Shaping a minibinder for an archaeal DUF424 protein

How do you grip a surface that is partly oily and partly polar? That is the problem posed by our target, a DUF424 family protein from a Thermoplasmata archaeon. Its site is built largely from strands, where aromatic and aliphatic side chains lie among charged groups and exposed backbone. A binder has to cover the nonpolar patches while leaving the polar groups with partners.

The target sequence is: MAAADGIVMRVHRVRAEIVVAACDAELVGRELPIGPGHATKVSPQFYGERQVSLEEFLWALEQATSANLLGPRVLRAAEEAGYVGAGGSGTLGGVPHAMIFSMSH

Our 65-residue minibinder starts as: PPPPARIEVFPDGPDRLLIHVSADPDRPFDGIVFRLRVGGEPSDAEKRAYRRRFVAALAAWEAAQ

Predicted starting complex, target first:
């Protein structure tokens, strides 16, 4: 049931900001390249460990001031809902990654 | 006292940077990645907005530790 959505998410509330960190669930804990001889771990402390429904994810994005999204599933869902990356988009080792700032929603 | 955050910056094509922030220097890959648009010719308003968002993301990452 949750596997069909396959999204993990954590909402970070810092100062006046609401930051949604979300990624495709299968990516959590994976090491991805970020530069020559450098890698980063997809952090469960940042992206979360709890799977959420697509509806919960999109509701969180609606209330967010910014988002950090990793993976083809979360990025496709955000794009289809009308969110676009303002801080930059690209890949980490072929995995889609984007920053979204709510002022461009 | 807690060790200082380690910040590493990588190019990401002609108009972006990847910024990796780790809170633990003994685990340099255990951090978060931010991406900023800095190349091309961003407006002054875009530059200020990107900087504010980078600071907020860094603060959010610290709060998540």
């Amino acid at each position: 049931m949750a596997a069909a959505d396959g999204i993990v998410m954590r909402v970070h509330r810092v100062r006046a900001e609401i930051v949604v960190a979300a990624c495709d669930a299968e990516l959590v804990g994976r090491e991805l390249p970020i530069g020559p001889g450098h890698a980063t771990k997809v952090s469960p402390q940042f992206y979360g460990e709890r799977q959420v429904s697509l509806e919960e994810f999109l509701w969180a994005l609606e209330q967010a001031t910014s988002a950090n999204l990793l993976g083809p599933r979360v990025l496709r869902a955000a794009e289809e809902a009308g969110y676009v990356g303002a801080g930059g988009s690209g890949t980490l080792g072929g995995v889609p990654h984007a920053m979204i700032f709510s002022m461009s929603h | 006292p807690p060790p200082p955050a380690r910040i590493e910056v990588f190019p990401d094509g002609p108009d972006r940077l990847l910024i990796h922030v780790s809170a633990d220097p003994d685990r340099p890959f255990d951090g978060i990645v931010f991406r900023l648009r800095v190349g091309g010719e961003p407006s002054d308003a875009e530059k200020r907005a990107y900087r504010r968002r980078f600071v907020a993301a860094l603060a959010a990452w610290e709060a998540a530790q």

Structures and outcomes here are all computed, so a prediction, not an experiment, settles each verdict. Every step changes the binder and is compared with the working design, the best one so far.

We begin with R16E, on the binder's second strand, where Arg16 hydrogen-bonds to the backbone of target Ser89. Predicted affinity falls, and we keep the starting design. The variant has no reliable pose to inspect, but glutamate plausibly cannot replace arginine as a hydrogen-bond donor.

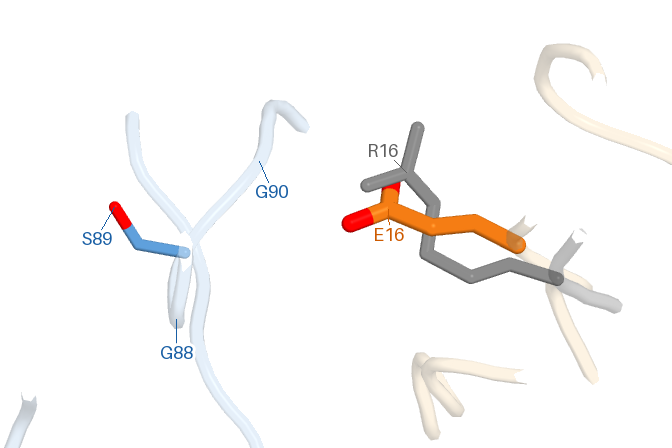
R16E near target Gly88, Ser89 and Gly90, with the old side chain gray, the new one orange and target residues blue. Here and below, any dashes link polar atoms that lie close in one sampled model; the discussion ignores those that don't recur across predictions.

Next we pair L36Y with A60I. Leu36, on the third strand, grazes target Gly87, while Ala60, in the helix, rests on target Val14. Predicted binding is essentially unchanged, and neither change is kept. The pose is too uncertain to tell us how the larger side chains sit.

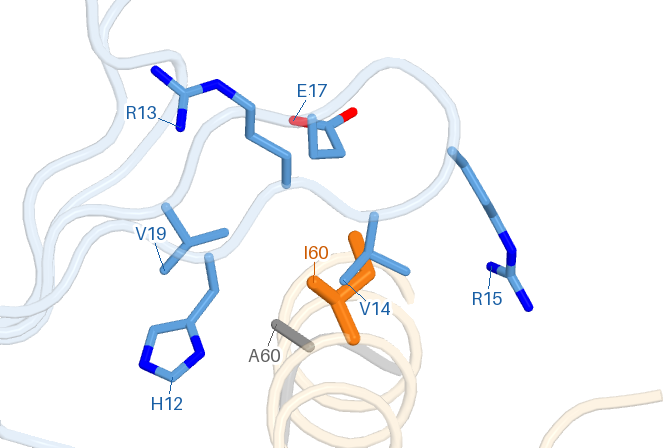
A60I, overlaid on the earlier pose, near target His12, Val14 and Glu17.

Now consider F29T, in a binder loop. Phe29 uses its backbone to hydrogen-bond with target Thr40 and Lys41. The modelled interface improves, and this becomes the working design. Thr29 keeps the backbone pairing with Lys41, lies against target Glu31, Ala39 and Thr40, and hydrogen-bonds to Glu31. A small hydroxyl-bearing residue seems to suit this polar edge better than a ring does.

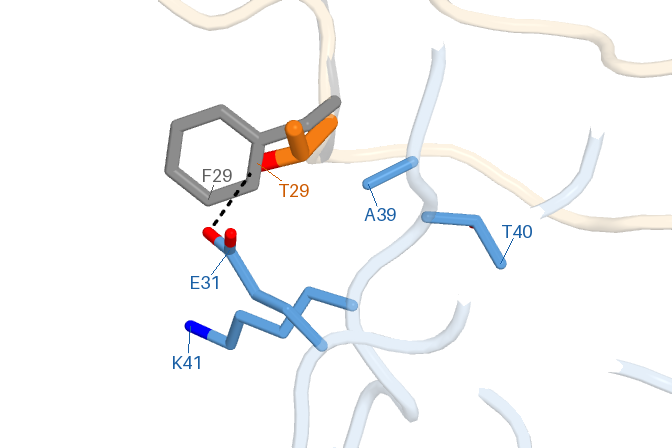
F29T beside target Glu31, Ala39, Thr40 and Lys41.

On the first strand, F10L replaces a phenylalanine that covers target Ile34, Gly35 and His38. The variant ranks worse and is set aside. Leucine still reaches Ile34 and His38 but misses Gly35, and binder Arg35 loses touch with target Gly88. A flat ring probably covers the exposed glycine better than a branched chain can.

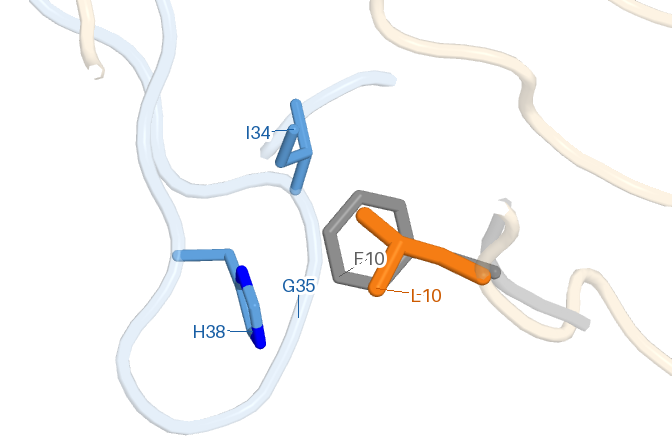
F10L against target Ile34, Gly35 and His38.

The next step combines E8H and A56H. On the first strand, Glu8 hydrogen-bonds to target His38; in the helix, Ala56 sits against target Glu17. Predicted affinity falls sharply, so we keep neither. No dependable pose emerges. A lost hydrogen bond or a crowded helix face could be responsible, and we cannot separate them.

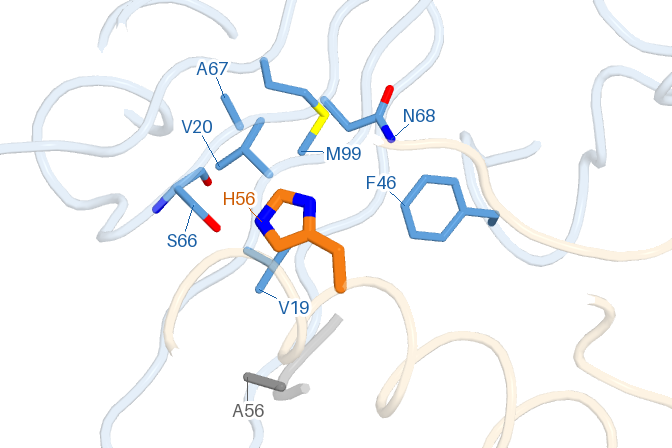
A56H, overlaid on the earlier pose, near target Val19, Phe46, Asn68 and Met99.

Take R35H, on the third strand. Arg35 runs along target Gly88, Ser89, Gly90 and His97, hydrogen-bonding to His97 and the Thr91 backbone. Predicted binding is greatly reduced, and the change is dropped. The variant cannot be placed with confidence, though a short, rigid ring may be unable to follow arginine's path.

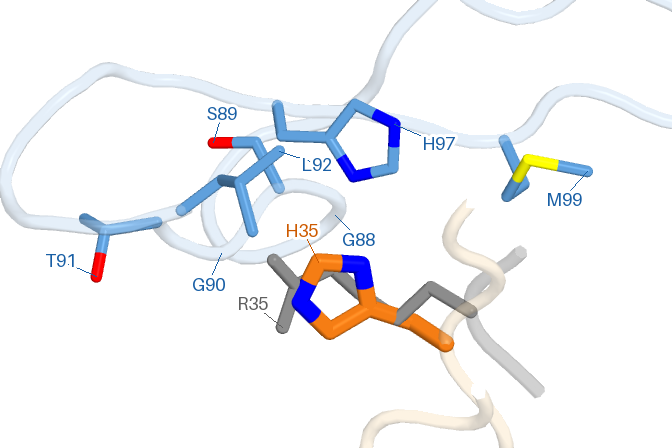
R35H near target Gly88 through Leu92, His97 and Met99.

With G31Y we return to the binder loop, where Gly31 only brushes target Thr40, Lys41 and Ser43. The modelled interface deteriorates badly, and glycine stays. We have no trustworthy pose, but tyrosine may be too bulky here, or the loop may need glycine's backbone freedom.

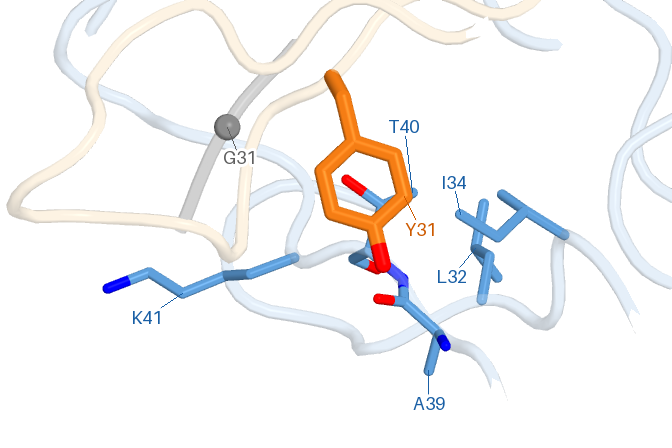
G31Y, overlaid on the earlier pose, near target Ile34, Ala39, Thr40 and Lys41.

R35Y again replaces the arginine lying along target Gly88 to Gly90 and bonded to Thr91 and His97. This ranks worse, and we discard it. Tyrosine lies instead on target His97, Ala98 and Met99, hydrogen-bonding to the Met99 backbone. Binder Arg16 loses its bond to target Ser89, Ala59 leaves target Val14, and Arg27 approaches the like-charged target Lys41. Accommodating a ring apparently disturbs the wider fit.

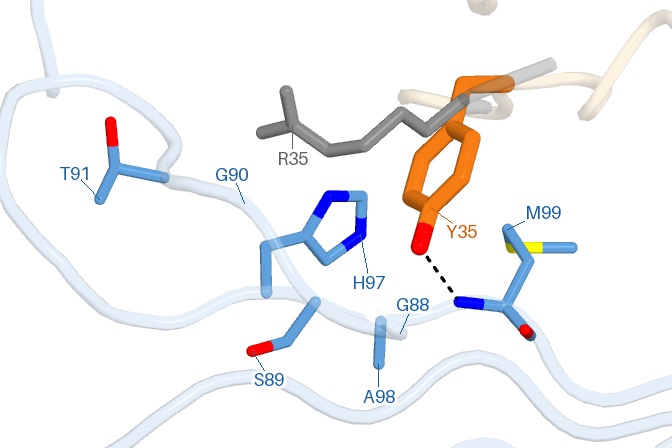
R35Y near target Gly88 through Thr91 and His97 through Met99.

R35A cuts that same arginine, with its bonds to target Thr91 and His97, back to a methyl group. Predicted affinity rises, and alanine joins the working design. It only skims target His97, Met99 and Phe101, and binder Arg16 loses its bond to target Ser89. These contacts do not explain the gain. Perhaps arginine's bonds scarcely repay the cost of immobilizing it, while alanine avoids the awkwardness of a ring.

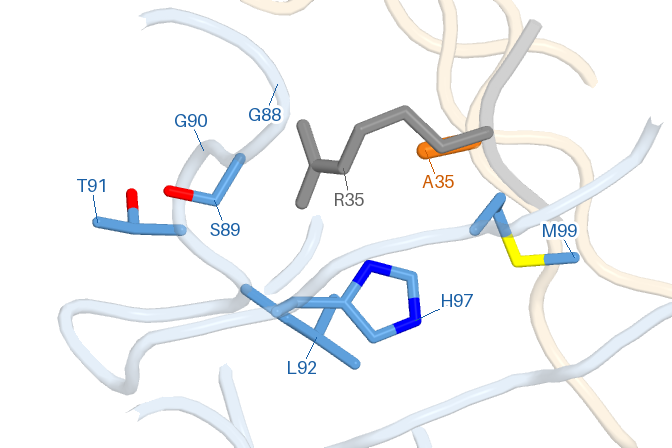
R35A near target Gly88 through Leu92, His97 and Met99.

We now make R37P and R53A together. Arg37, on the third strand, by this point just grazes target Gly87. Arg53, in the helix, forms a salt bridge with target Glu17, lies on target Phe101 and hydrogen-bonds to its backbone. Predicted binding is improved, and both changes carry forward. Ala53 has no lasting contact, but binder Pro37, Tyr50 and Arg51 now meet Phe101, and Arg51 takes over the salt bridge. Fuller coverage of that ring may be the benefit, though neither change can take sole credit.

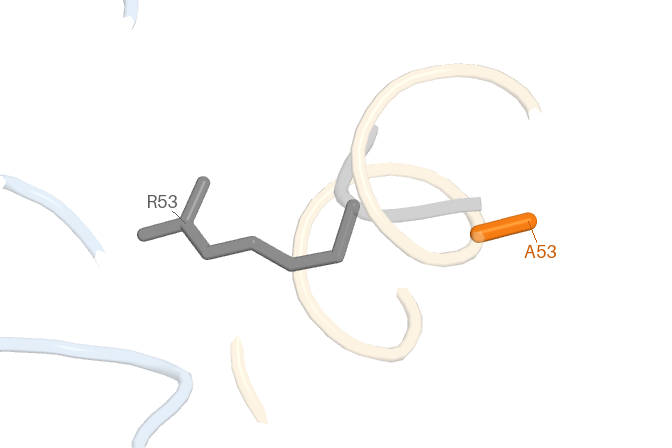
R53A, with the old binder overlaid on the new pose and no target residue close enough to draw.

What about A35R in this setting, where Ala35 lightly touches target His97, Met99 and Phe101? It ranks about the same, so alanine remains. Arginine recovers its former contacts, including the bond to the target Thr91 backbone, while binder Arg16 loses its own bond there. The two arginines may be trading one partner.

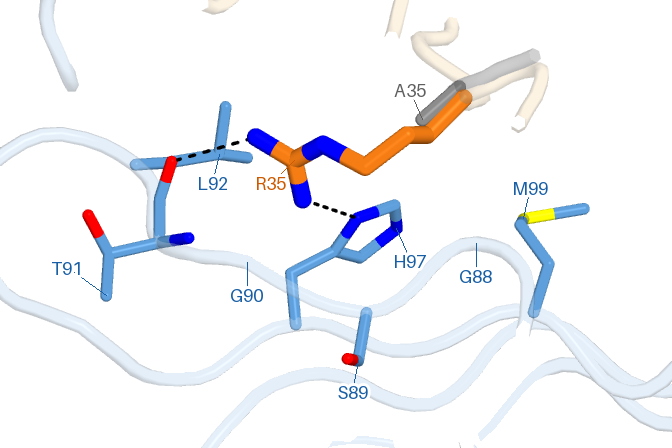
A35R near target Gly88 through Leu92, His97 and Met99.

In the helix, we combine Y50W and F54Y. Tyr50 rests on target Phe101, and Phe54 nestles among target Val19, Phe46, Asn68 and Met99. Predicted affinity drops steeply, and both are rejected. The binder shifts: Trp50 hardly reaches Phe101, Tyr54 has no stable contact, and Arg52 replaces Arg51 opposite target Glu17. A hydroxyl may be unwelcome in that mostly nonpolar patch, but the larger tryptophan could also be responsible.

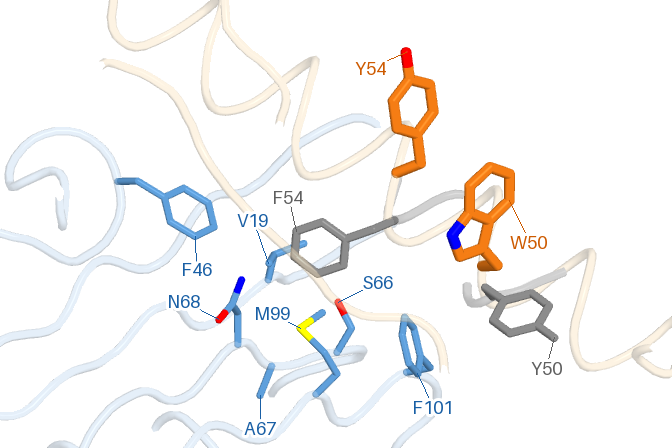
F54Y and Y50W near target Val19, Phe46, Asn68, Met99 and Phe101.

Next come D30Q and V33Y. Asp30, in the loop, brushes target Lys41. Val33, on the third strand, sits against target Thr40 and Leu92, with a backbone hydrogen bond to target Asn68. The pair ranks worse and is not kept. Gln30 remains marginal, while Tyr33 keeps valine's contacts, reaches target His97 and hydrogen-bonds to target Tyr47. But the pose moves, taking binder Phe54 off target Val19 and Arg51 off target Glu17 and Phe101. The ring may displace the binder, although losing a negative charge near Lys41 could matter too.

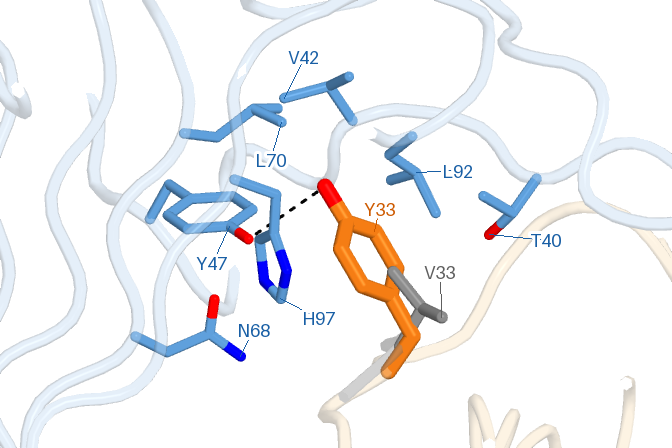
V33Y among target Thr40, Tyr47, Asn68, Leu92 and His97.

V33A shrinks the same valine lying on target Thr40 and Leu92. Predicted binding is reduced, so valine stays. Alanine retains both neighbors and the backbone bond to target Asn68; elsewhere, binder Pro37 leaves target Phe101 and Glu8 regains a bond to target His38. Alanine probably underfills a space that valine fits.

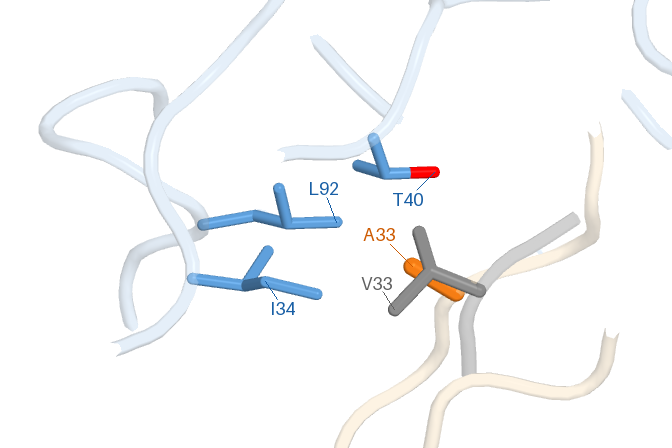
V33A near target Ile34, Thr40 and Leu92.

T29S removes a methyl group from the loop threonine that touches target Glu31, Ala39, Thr40 and Lys41. Predicted affinity holds about level, and we retain threonine. Serine packs less extensively but preserves the hydrogen bond to Glu31 and the backbone pairing with Lys41, suggesting that the hydroxyl matters more than the methyl.

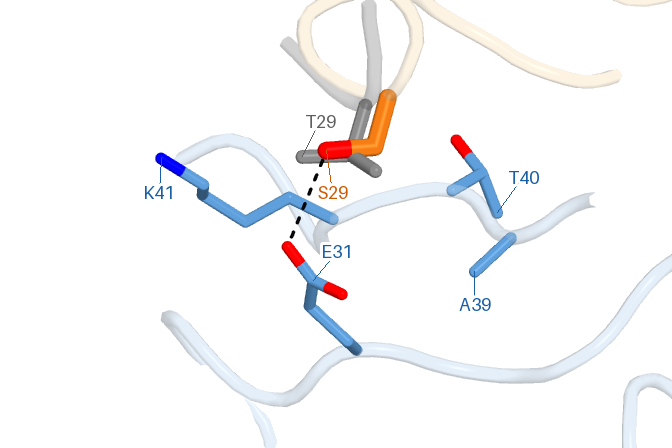
T29S beside target Glu31, Ala39, Thr40 and Lys41.

Back in the helix, K47W replaces a lysine that leans on target Phe101. The modelled interface improves, giving us a new working design. Yet Trp47 makes no persistent contact with the target. The binder shifts so that its Phe34 meets Phe101, Glu8 bonds to target His38, and Asp12 replaces Arg16 at the target Thr91 backbone. Binder Arg51 leaves target Glu17 and Phe101. The benefit seems indirect, and the contacts do not reveal why tryptophan favors this pose.

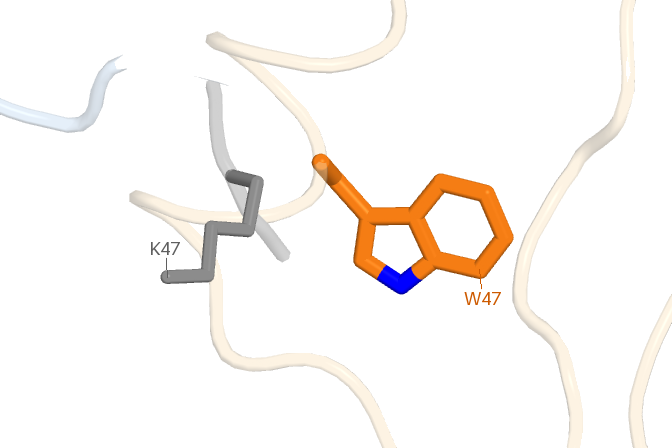
K47W, with the old binder overlaid on the new pose and no target residue close enough to draw.

Now A35R is paired with S43T. Ala35 currently rests on target Met99, while Ser43, in a binder loop, has no regular target partner. Predicted affinity falls, and neither is adopted. Thr43 stays clear of the target. Arg35 again bonds to target Thr91 and His97, but binder Asp12 loses Thr91, and Arg16 loses target Gly90 and His97. The arginines may be competing for the same spot.

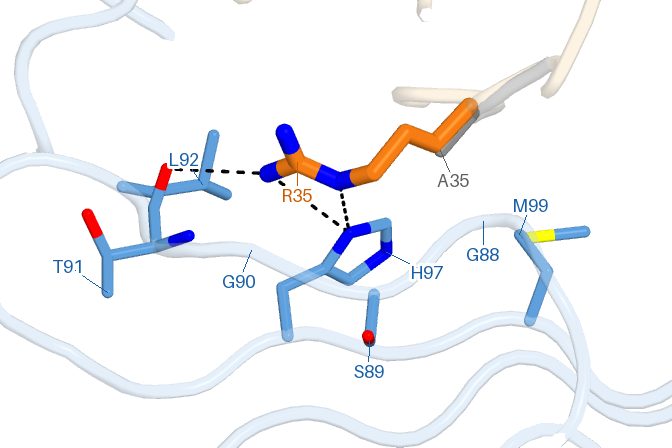
A35R near target Gly88 through Leu92, His97 and Met99.

Then we take S43T alone, changing only that unengaged serine. Predicted binding is about the same, and serine stays. Threonine also makes no steady contact, and binder Asp12 again loses its bond to target Thr91. That bond therefore looks dispensable, and the previous step's decline points mainly to Arg35.

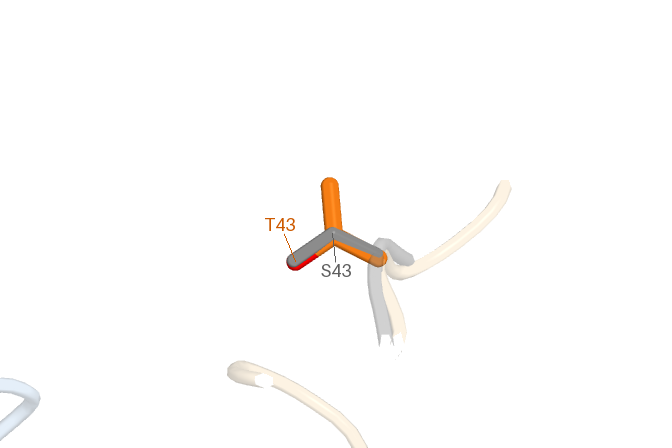
S43T, with no target residue close enough to draw.

The best design overall carries F29T, R35A, R37P, K47W and R53A. It ranks far better than the start, and its interface is predicted with confidence.

Its sequence is: PPPPARIEVFPDGPDRLLIHVSADPDRPTDGIVFALPVGGEPSDAEWRAYRRAFVAALAAWEAAQ

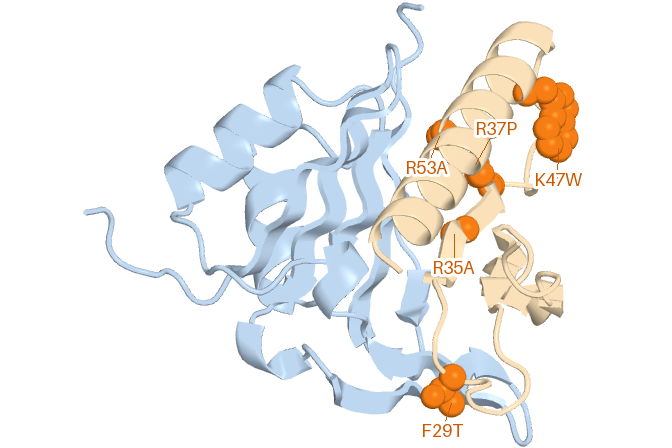
The final complex, with the target pale blue, the binder pale orange and side chains that differ from the start as orange spheres.

So what does this target want? Along its polar edge, the predictions favor a small hydroxyl-bearing residue at binder position 29, bonding to target Glu31 while the backbone pairs with target Lys41, and glycine at position 31. They favor an aromatic ring at position 10 over target Ile34, Gly35 and His38, and a valine-sized group at position 33 against target Thr40 and Leu92. Near target Gly90 and His97, they favor arginine at position 16, with alanine at 35.

Around target Met99 and Phe101, the best model gathers largely nonpolar side chains from binder Phe34, Ala35, Pro37, Tyr50 and Ala53, while Arg52 supplies a positive charge for target Glu17. Tryptophan is favored at position 47, apparently indirectly. The predictions argue against rings at 31 or 35, a negative charge at 16, smaller side chains at 10 or 33, and enlarging 50 and 54 together. Above all, they favor side chains that suit the whole pose, even when a larger one would make more contacts of its own.